The target was a bacterial CMP/dCMP-type deaminase domain-containing protein, or possibly one domain of it. Its site was a mostly helical surface with an adjoining loop, and the binder was an antibody Fv made of a heavy chain (HC) and a light chain (LC).

Target sequence: MDEIQQYTALISEIIKKQSVILGPEIAILKARSVNGLMVDNDGKVTGVGNNPKETLQSLVDQYVELSGQIVKNALGSIFAKYPNITINK

Starting antibody: VH: EVQLVESGGGLVQPGGSLRLSCAASGFTFSVYEMNWVRQAPGKGLEWVGQIFSSAASYTTHYAESVKGRFTISRDDSKNSLYLQMNSLKTEDTAVYYCARLGGLLEGEEEYWGQGTTVTVSS VL: DIVMTQTPLSLSVTPGQPASISCKSSQSLLFRGRHTFLNWVLQKPGQSPQRLIYEVSNRDSGVPDRFSGSGSGTDFTLKISRVEAEDVGVYYCMQLLNLYTFGQGTKLEIK

Computed backbone of the complex, before any changes:
Amino acid sequence: MDEIQQYTALISEIIKKQSVILGPEIAILKARSVNGLMVDNDGKVTGVGNNPKETLQSLVDQYVELSGQIVKNALGSIFAKYPNITINK
Amino acid sequence: EVQLVESGGGLVQPGGSLRLSCAASGFTFSVYEMNWVRQAPGKGLEWVGQIFSSAASYTTHYAESVKGRFTISRDDSKNSLYLQMNSLKTEDTAVYYCARLGGLLEGEEEYWGQGTTVTVSS
Amino acid sequence: DIVMTQTPLSLSVTPGQPASISCKSSQSLLFRGRHTFLNWVLQKPGQSPQRLIYEVSNRDSGVPDRFSGSGSGTDFTLKISRVEAEDVGVYYCMQLLNLYTFGQGTKLEIK
């Protein structure tokens, strides 16, 4: 799986998890506010832009801003599946 | 097999300092939030604080009873969690557990270490 | 801060009889009408704590079906339909909506 495919898969799983926590309408609305991120009405990621690491960080920041600790607590199991992807802040 | 192993407990006088360590293995430590929980002799569980992963900017939170005196840190390259305890009080006497606390969703597993004992006494 | 209050604090039960533990939170643990942030933890004598129930009513792996959780909002109950000797220990409810807070614990003993 190449780098873009890995970021796309990771971002898709984050949106899916947030759809469970927040409801799909709010989760997709927030995902669509991220520059470069393209998400359809079913929550499927159709594009991650030219800077997928920045796209991923922005997405996490949007969800953390919205729900704080609840979102942060849900991230670990998802990132465990993608050991080559890290976010530094 | 997931393991969390605490160390560094001991006897210390009030006003003193102590640093606890927790060695993690069997899971991708660097992506999980980690917690310290303590239990005073004959008492219930008390959450002490947490530290998030780099995905959440290593944000920390503390129980009011320890805020300003305790500092949680981690070293992801060593799979290690730390608790720096300063200005210790006799009420800090407890068994200290390192924990990956579970969430609400299927597959969000919960793990605890065996604990390390801190005794703050004159 | 969310306060968690358990009753009773101590419970002595004849083997084979039911047990019931109440937990009350100072504010609703229901988040956005979707999830209730309440878990139950058991600490057996001489052991580290371990999760028993997640999100009100879901048994963790290996937890017998004689354990059941229920409740909503601020009022929660853990029931053991038939207490066995291996069930002795201290039961804690735990909120995880805002940081973490444990109840005081309920010590279960065999009569």

Every effect described here rests on how a structure prediction model rated the interface, so structures and outcomes alike were computed, not measured. Numbering runs sequentially along each chain, and residues without an HC or LC label belong to the target.

At the start, CDR-H1 and CDR-H2 covered the helical stretch from Gln69 to Ala80, with CDR-H2 also reaching loop residues Ile87 and Lys89. CDR-H3 met Lys17, while CDR-L1 lay against Val20 through Gly23 and Ile70. Each candidate was built from, and compared with, the baseline: the best design up to that point.

## HC position 31

Mutating HC valine 31 to isoleucine made the antibody less likely to bind, by the model. The valine, in CDR-H1, had rested against Gly76, Phe79 and Ala80. The candidate could not be placed reliably, but that patch of helix may have lacked room for an extra carbon.

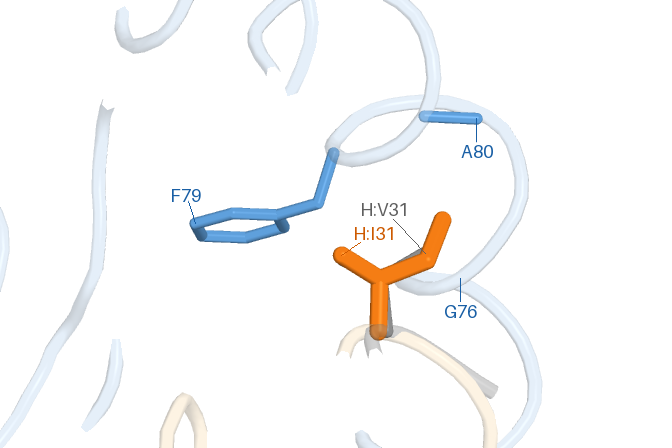
HC valine 31 (old side chain, gray) to isoleucine (new, orange), with target residues Gly76, Phe79 and Ala80 in blue. The close-ups each come from a single predicted structure, whose polar contacts are dashed; the discussion ignores those that don't recur across predictions.

## HC position 55

With HC alanine 55 changed to arginine, the model judged binding less likely. This CDR-H2 alanine had touched Phe79. No dependable structure emerged for the arginine, whose long, charged side chain was plausibly a poor partner for that nonpolar surface.

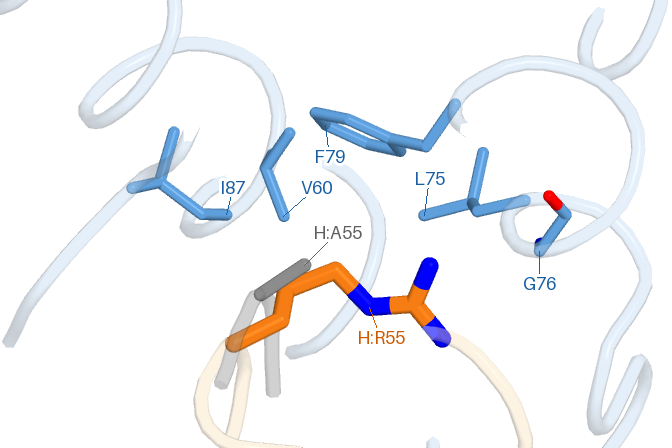
HC alanine 55 to arginine, with target Val60, Leu75, Gly76, Phe79 and Ile87.

## HC position 54

HC serine 54 to threonine lowered the modelled likelihood of binding. The serine had hydrogen-bonded to the backbone of Ile87. Threonine keeps the hydroxyl, but its added methyl may have hindered that bond's geometry; the predicted complex was too uncertain to tell.

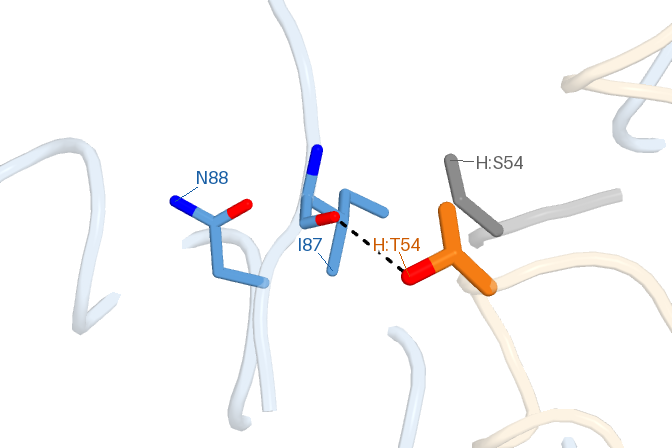
HC serine 54 to threonine, beside target Ile87 and Asn88.

## HC position 33

The candidate carrying HC glutamate 33 to leucine was less likely to bind, according to the model. The glutamate, in CDR-H1, had lain against Asn73. Leucine's contacts could not be established, though a purely nonpolar side chain might suit the asparagine's polar amide less well.

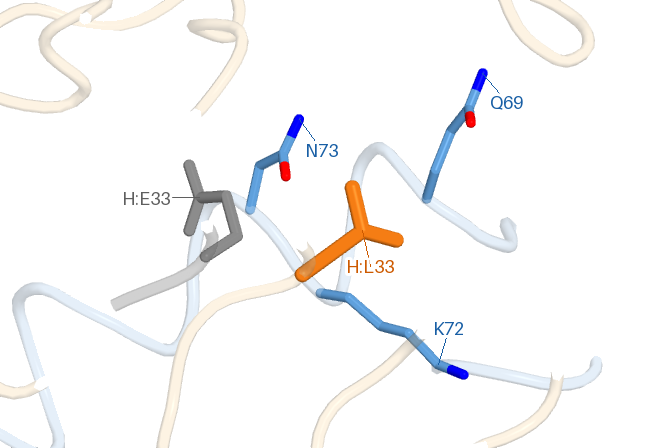
HC glutamate 33 to leucine, with target Gln69, Lys72 and Asn73.

## HC position 56

Changing HC alanine 56 to phenylalanine made binding more likely, by the model, and this candidate became the baseline. The alanine had contacted only Lys72, whereas the ring also reached Val60 and Val64.

Other CDR-H2 contacts were given up. HC Ser54 lost its hydrogen bond to the Ile87 backbone, HC Thr59 lost its bond to Lys72, and HC Ala55 left Phe79. Covering the hydrophobic valines with a large aromatic side chain apparently outweighed those losses.

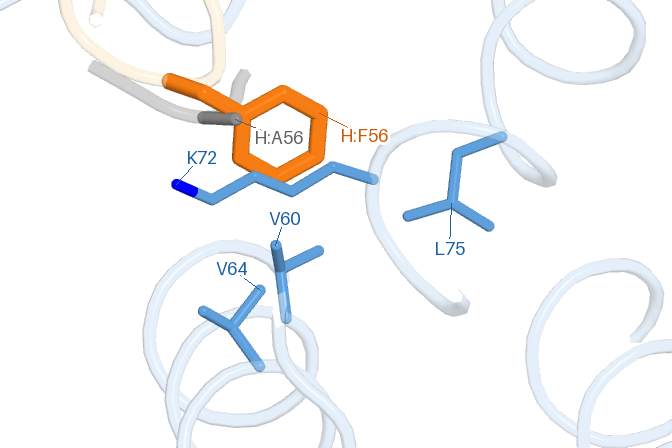
HC alanine 56 to phenylalanine, among target Val60, Val64, Lys72 and Leu75.

## HC position 107

HC glycine 107 to aspartate left the predicted likelihood of binding about the same, so the baseline kept glycine. That CDR-H3 residue had made no consistent contact with the target, while the aspartate formed a salt bridge with Lys17. Pairing charges also means stripping water from them, a cost that may have offset the gain.

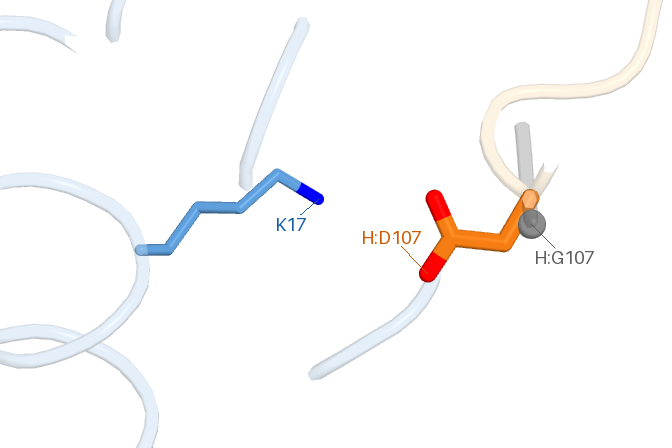
HC glycine 107 to aspartate, with target Lys17.

## HC position 55, revisited

The model found HC alanine 55 to isoleucine about as likely to bind as the baseline, and the mutation was not retained. The alanine now sat against Ile87, sharing a backbone-to-backbone hydrogen bond with it. Isoleucine touched both Phe79 and Ile87, and its backbone bonded to Asn88 instead. Elsewhere, HC Phe56 gained Leu75 and HC Tyr32 lost Ala80, suggesting a roughly even trade.

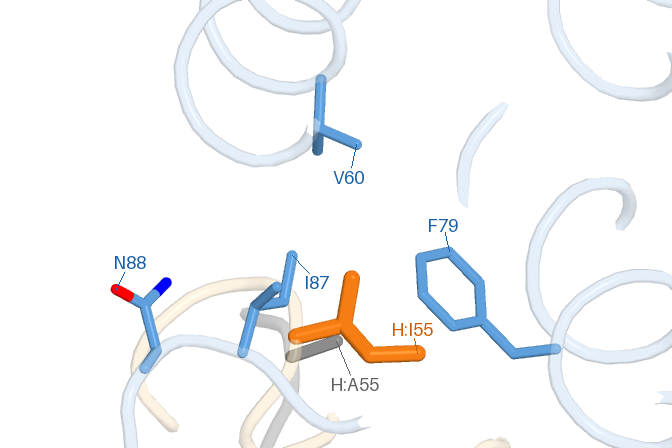
HC alanine 55 to isoleucine, with target Val60, Phe79, Ile87 and Asn88.

## HC position 33, revisited

Mutating HC glutamate 33 to arginine made the antibody far less likely to bind, by the model. Glutamate had still contacted Asn73, and the candidate gave no trustworthy arrangement. A bulky positive group near Lys72 could have been unfavorable. Together with the leucine result, this suggested a preference for an acidic side chain of moderate size.

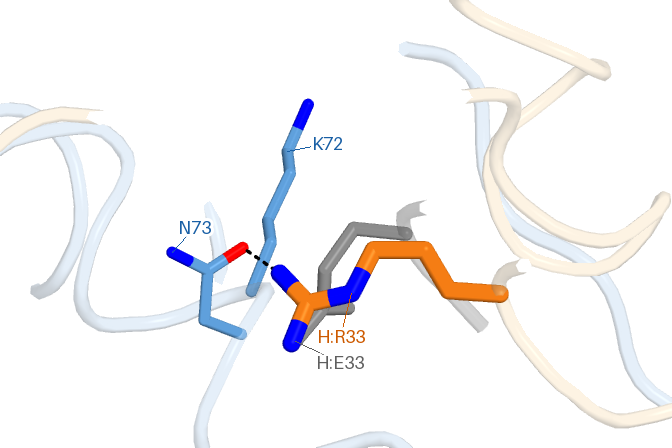
HC glutamate 33 to arginine, beside target Lys72 and Asn73.

## LC position 34

After LC arginine 34 was changed to threonine, predicted binding became far less likely. This CDR-L1 arginine had hydrogen-bonded to the Val20 backbone while lying along Leu22 and Gly23. Threonine was probably too short to do both jobs, although the model settled on no clear placement.

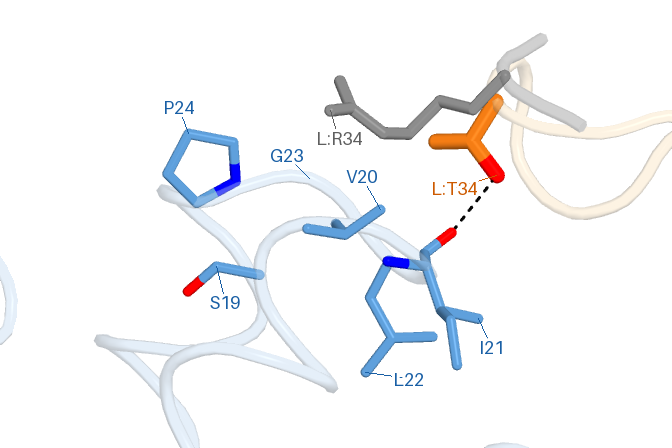
LC arginine 34 to threonine, with target residues Ser19 through Pro24.

## LC position 32

LC arginine 32 to phenylalanine gave a candidate that the model rated less likely to bind. The arginine had leaned on Leu66; the ring met Leu22 and Ile26 instead, and HC Phe56 picked up Leu75. These hydrophobic contacts looked reasonable and did not explain the decline, though losing the charge or the Leu66 contact may have mattered.

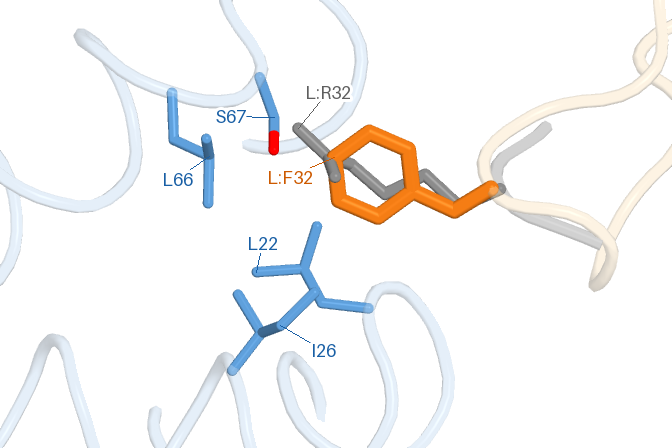
LC arginine 32 to phenylalanine, with target Leu22, Ile26, Leu66 and Ser67.

## LC position 34, revisited

By the model, LC arginine 34 to leucine made binding less likely. Leucine stayed against Leu22 but lost Gly23 and the hydrogen bond to the Val20 backbone, while HC Glu33 lost contact with Asn73. It seemed to replace part of arginine's hydrocarbon stem while offering nothing in place of the polar tip.

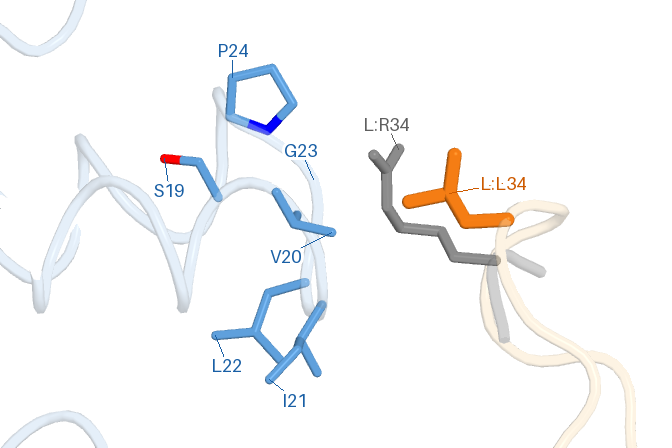
LC arginine 34 to leucine, alongside target Ser19 through Pro24.

## LC position 34, another side chain

Changing LC arginine 34 to histidine left the antibody far less likely to bind in the prediction, with no reliable structure to inspect. Histidine can donate a hydrogen bond, but its compact ring may not have reached the Val20 backbone. The threonine, leucine and histidine results all fitted a need for length and a hydrogen-bond donor together.

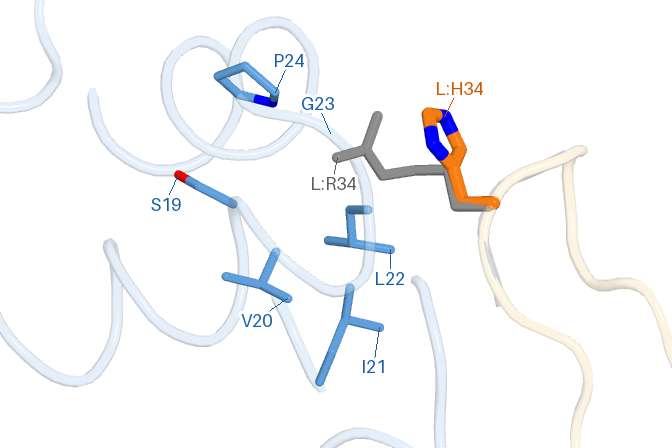
LC arginine 34 to histidine, overlaid on the baseline's pose, with target Ser19 through Pro24.

## LC position 35

LC histidine 35 to valine raised the modelled likelihood of binding and joined HC Phe56 in the baseline. The histidine had contacted Val20 and Ile21 and hydrogen-bonded to the Val20 backbone, whereas valine only grazed those residues.

The new contacts appeared elsewhere. LC Arg34 bonded to the Ser19 backbone, LC Arg32 reached Leu22, and HC Phe56 met Leu75. A smaller side chain may have let CDR-L1 settle more favorably, even at the price of its own hydrogen bond.

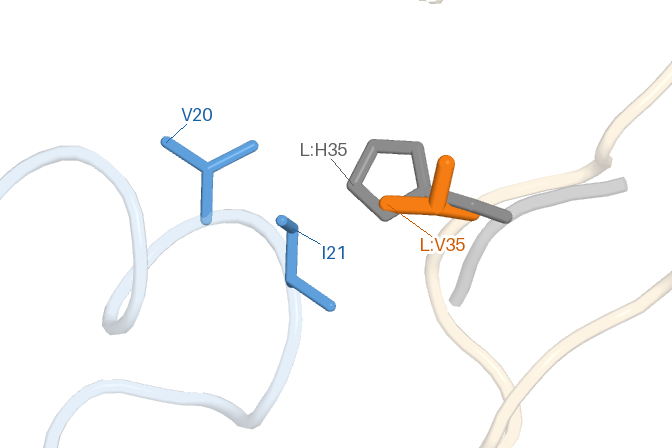
LC histidine 35 to valine, with target Val20 and Ile21.

## HC position 31, revisited

On the updated baseline, HC valine 31 to isoleucine was far less likely to bind, by the model. Valine had remained against Gly76, Phe79 and Ala80, and the isoleucine candidate again could not be positioned with confidence. A decline in both backgrounds supported the idea of a snug fit at this spot.

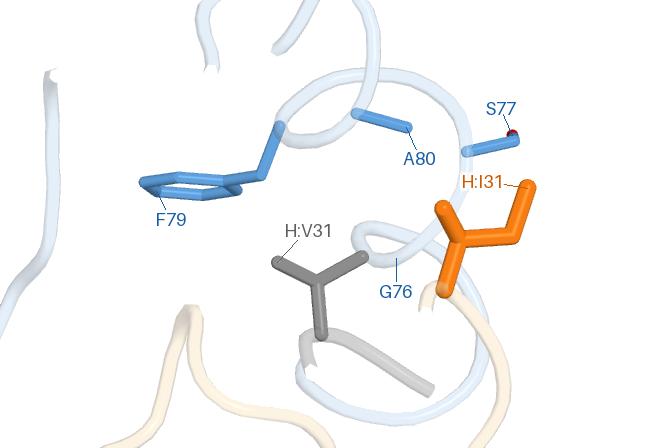
HC valine 31 to isoleucine, with target Gly76, Ser77, Phe79 and Ala80.

## HC position 107, revisited

HC glycine 107 to aspartate now made the antibody more likely to bind, according to the model, and was carried forward. Glycine had only brushed Ser77, while aspartate formed a salt bridge with Lys17. HC Glu108 gained contact with Ala74, although HC Phe56 lost Val64 and LC Arg34 lost its bond to Ser19.

The same salt bridge had brought no clear benefit earlier. The backgrounds differed only at LC position 35, so the valine may have helped the charge pair contribute, but the contacts did not show how.

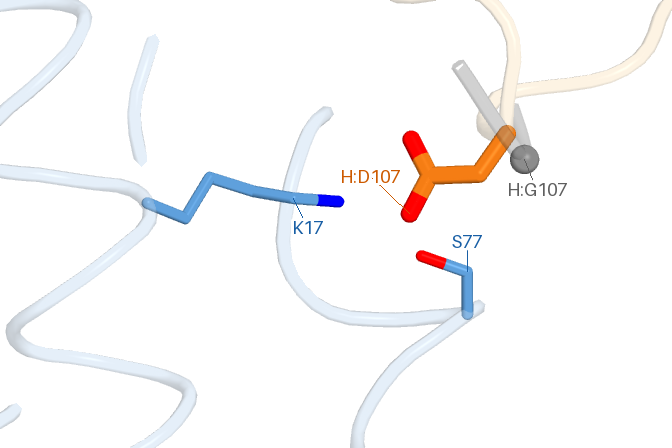
HC glycine 107 to aspartate, with target Lys17 and Ser77.

## The resulting antibody and its interface

The best design combined HC alanine 56 to phenylalanine, LC histidine 35 to valine and HC glycine 107 to aspartate. By the model, it was far more likely to bind than the starting antibody, and its interface was predicted with confidence.

Final antibody: VH: EVQLVESGGGLVQPGGSLRLSCAASGFTFSVYEMNWVRQAPGKGLEWVGQIFSSAFSYTTHYAESVKGRFTISRDDSKNSLYLQMNSLKTEDTAVYYCARLGGLLEDEEEYWGQGTTVTVSS VL: DIVMTQTPLSLSVTPGQPASISCKSSQSLLFRGRVTFLNWVLQKPGQSPQRLIYEVSNRDSGVPDRFSGSGSGTDFTLKISRVEAEDVGVYYCMQLLNLYTFGQGTKLEIK

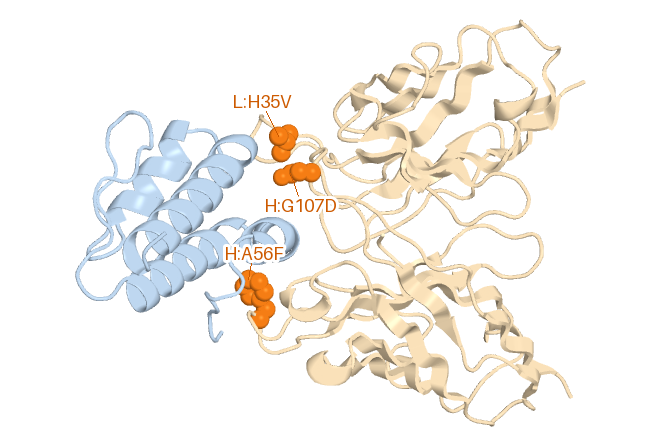
The whole final complex, with the target in pale blue, the antibody in pale orange and the side chains that differ from the start as orange spheres.

On the heavy chain, the predictions favored a large aromatic residue at HC 56, which finished against Val60, Lys72, Leu75 and Lys89. They favored a compact valine at HC 31, beside HC Tyr32 on the surface around Gly76 and Ala80, and glutamate at HC 33 against Asn73. HC Gln50, HC Phe52 and HC His61 also engaged the region from Gln69 to Asn73, but were never varied. Lys17 was met by acidic side chains at HC 107 and HC 108, with the aspartate helping only once LC Val35 was present.

On the light chain, the predictions favored arginine at LC 34 to reach the Val20 backbone, arginine over phenylalanine at LC 32, and a small nonpolar residue at LC 35 beside Ile21. The unchanged rings of LC Phe31 and LC Phe37 covered the hydrophobic surface around Ile70. The changes to avoid, by the model, were extra bulk at HC 31 or HC 54, arginine at HC 55, leucine or arginine at HC 33, and shorter replacements for LC Arg34.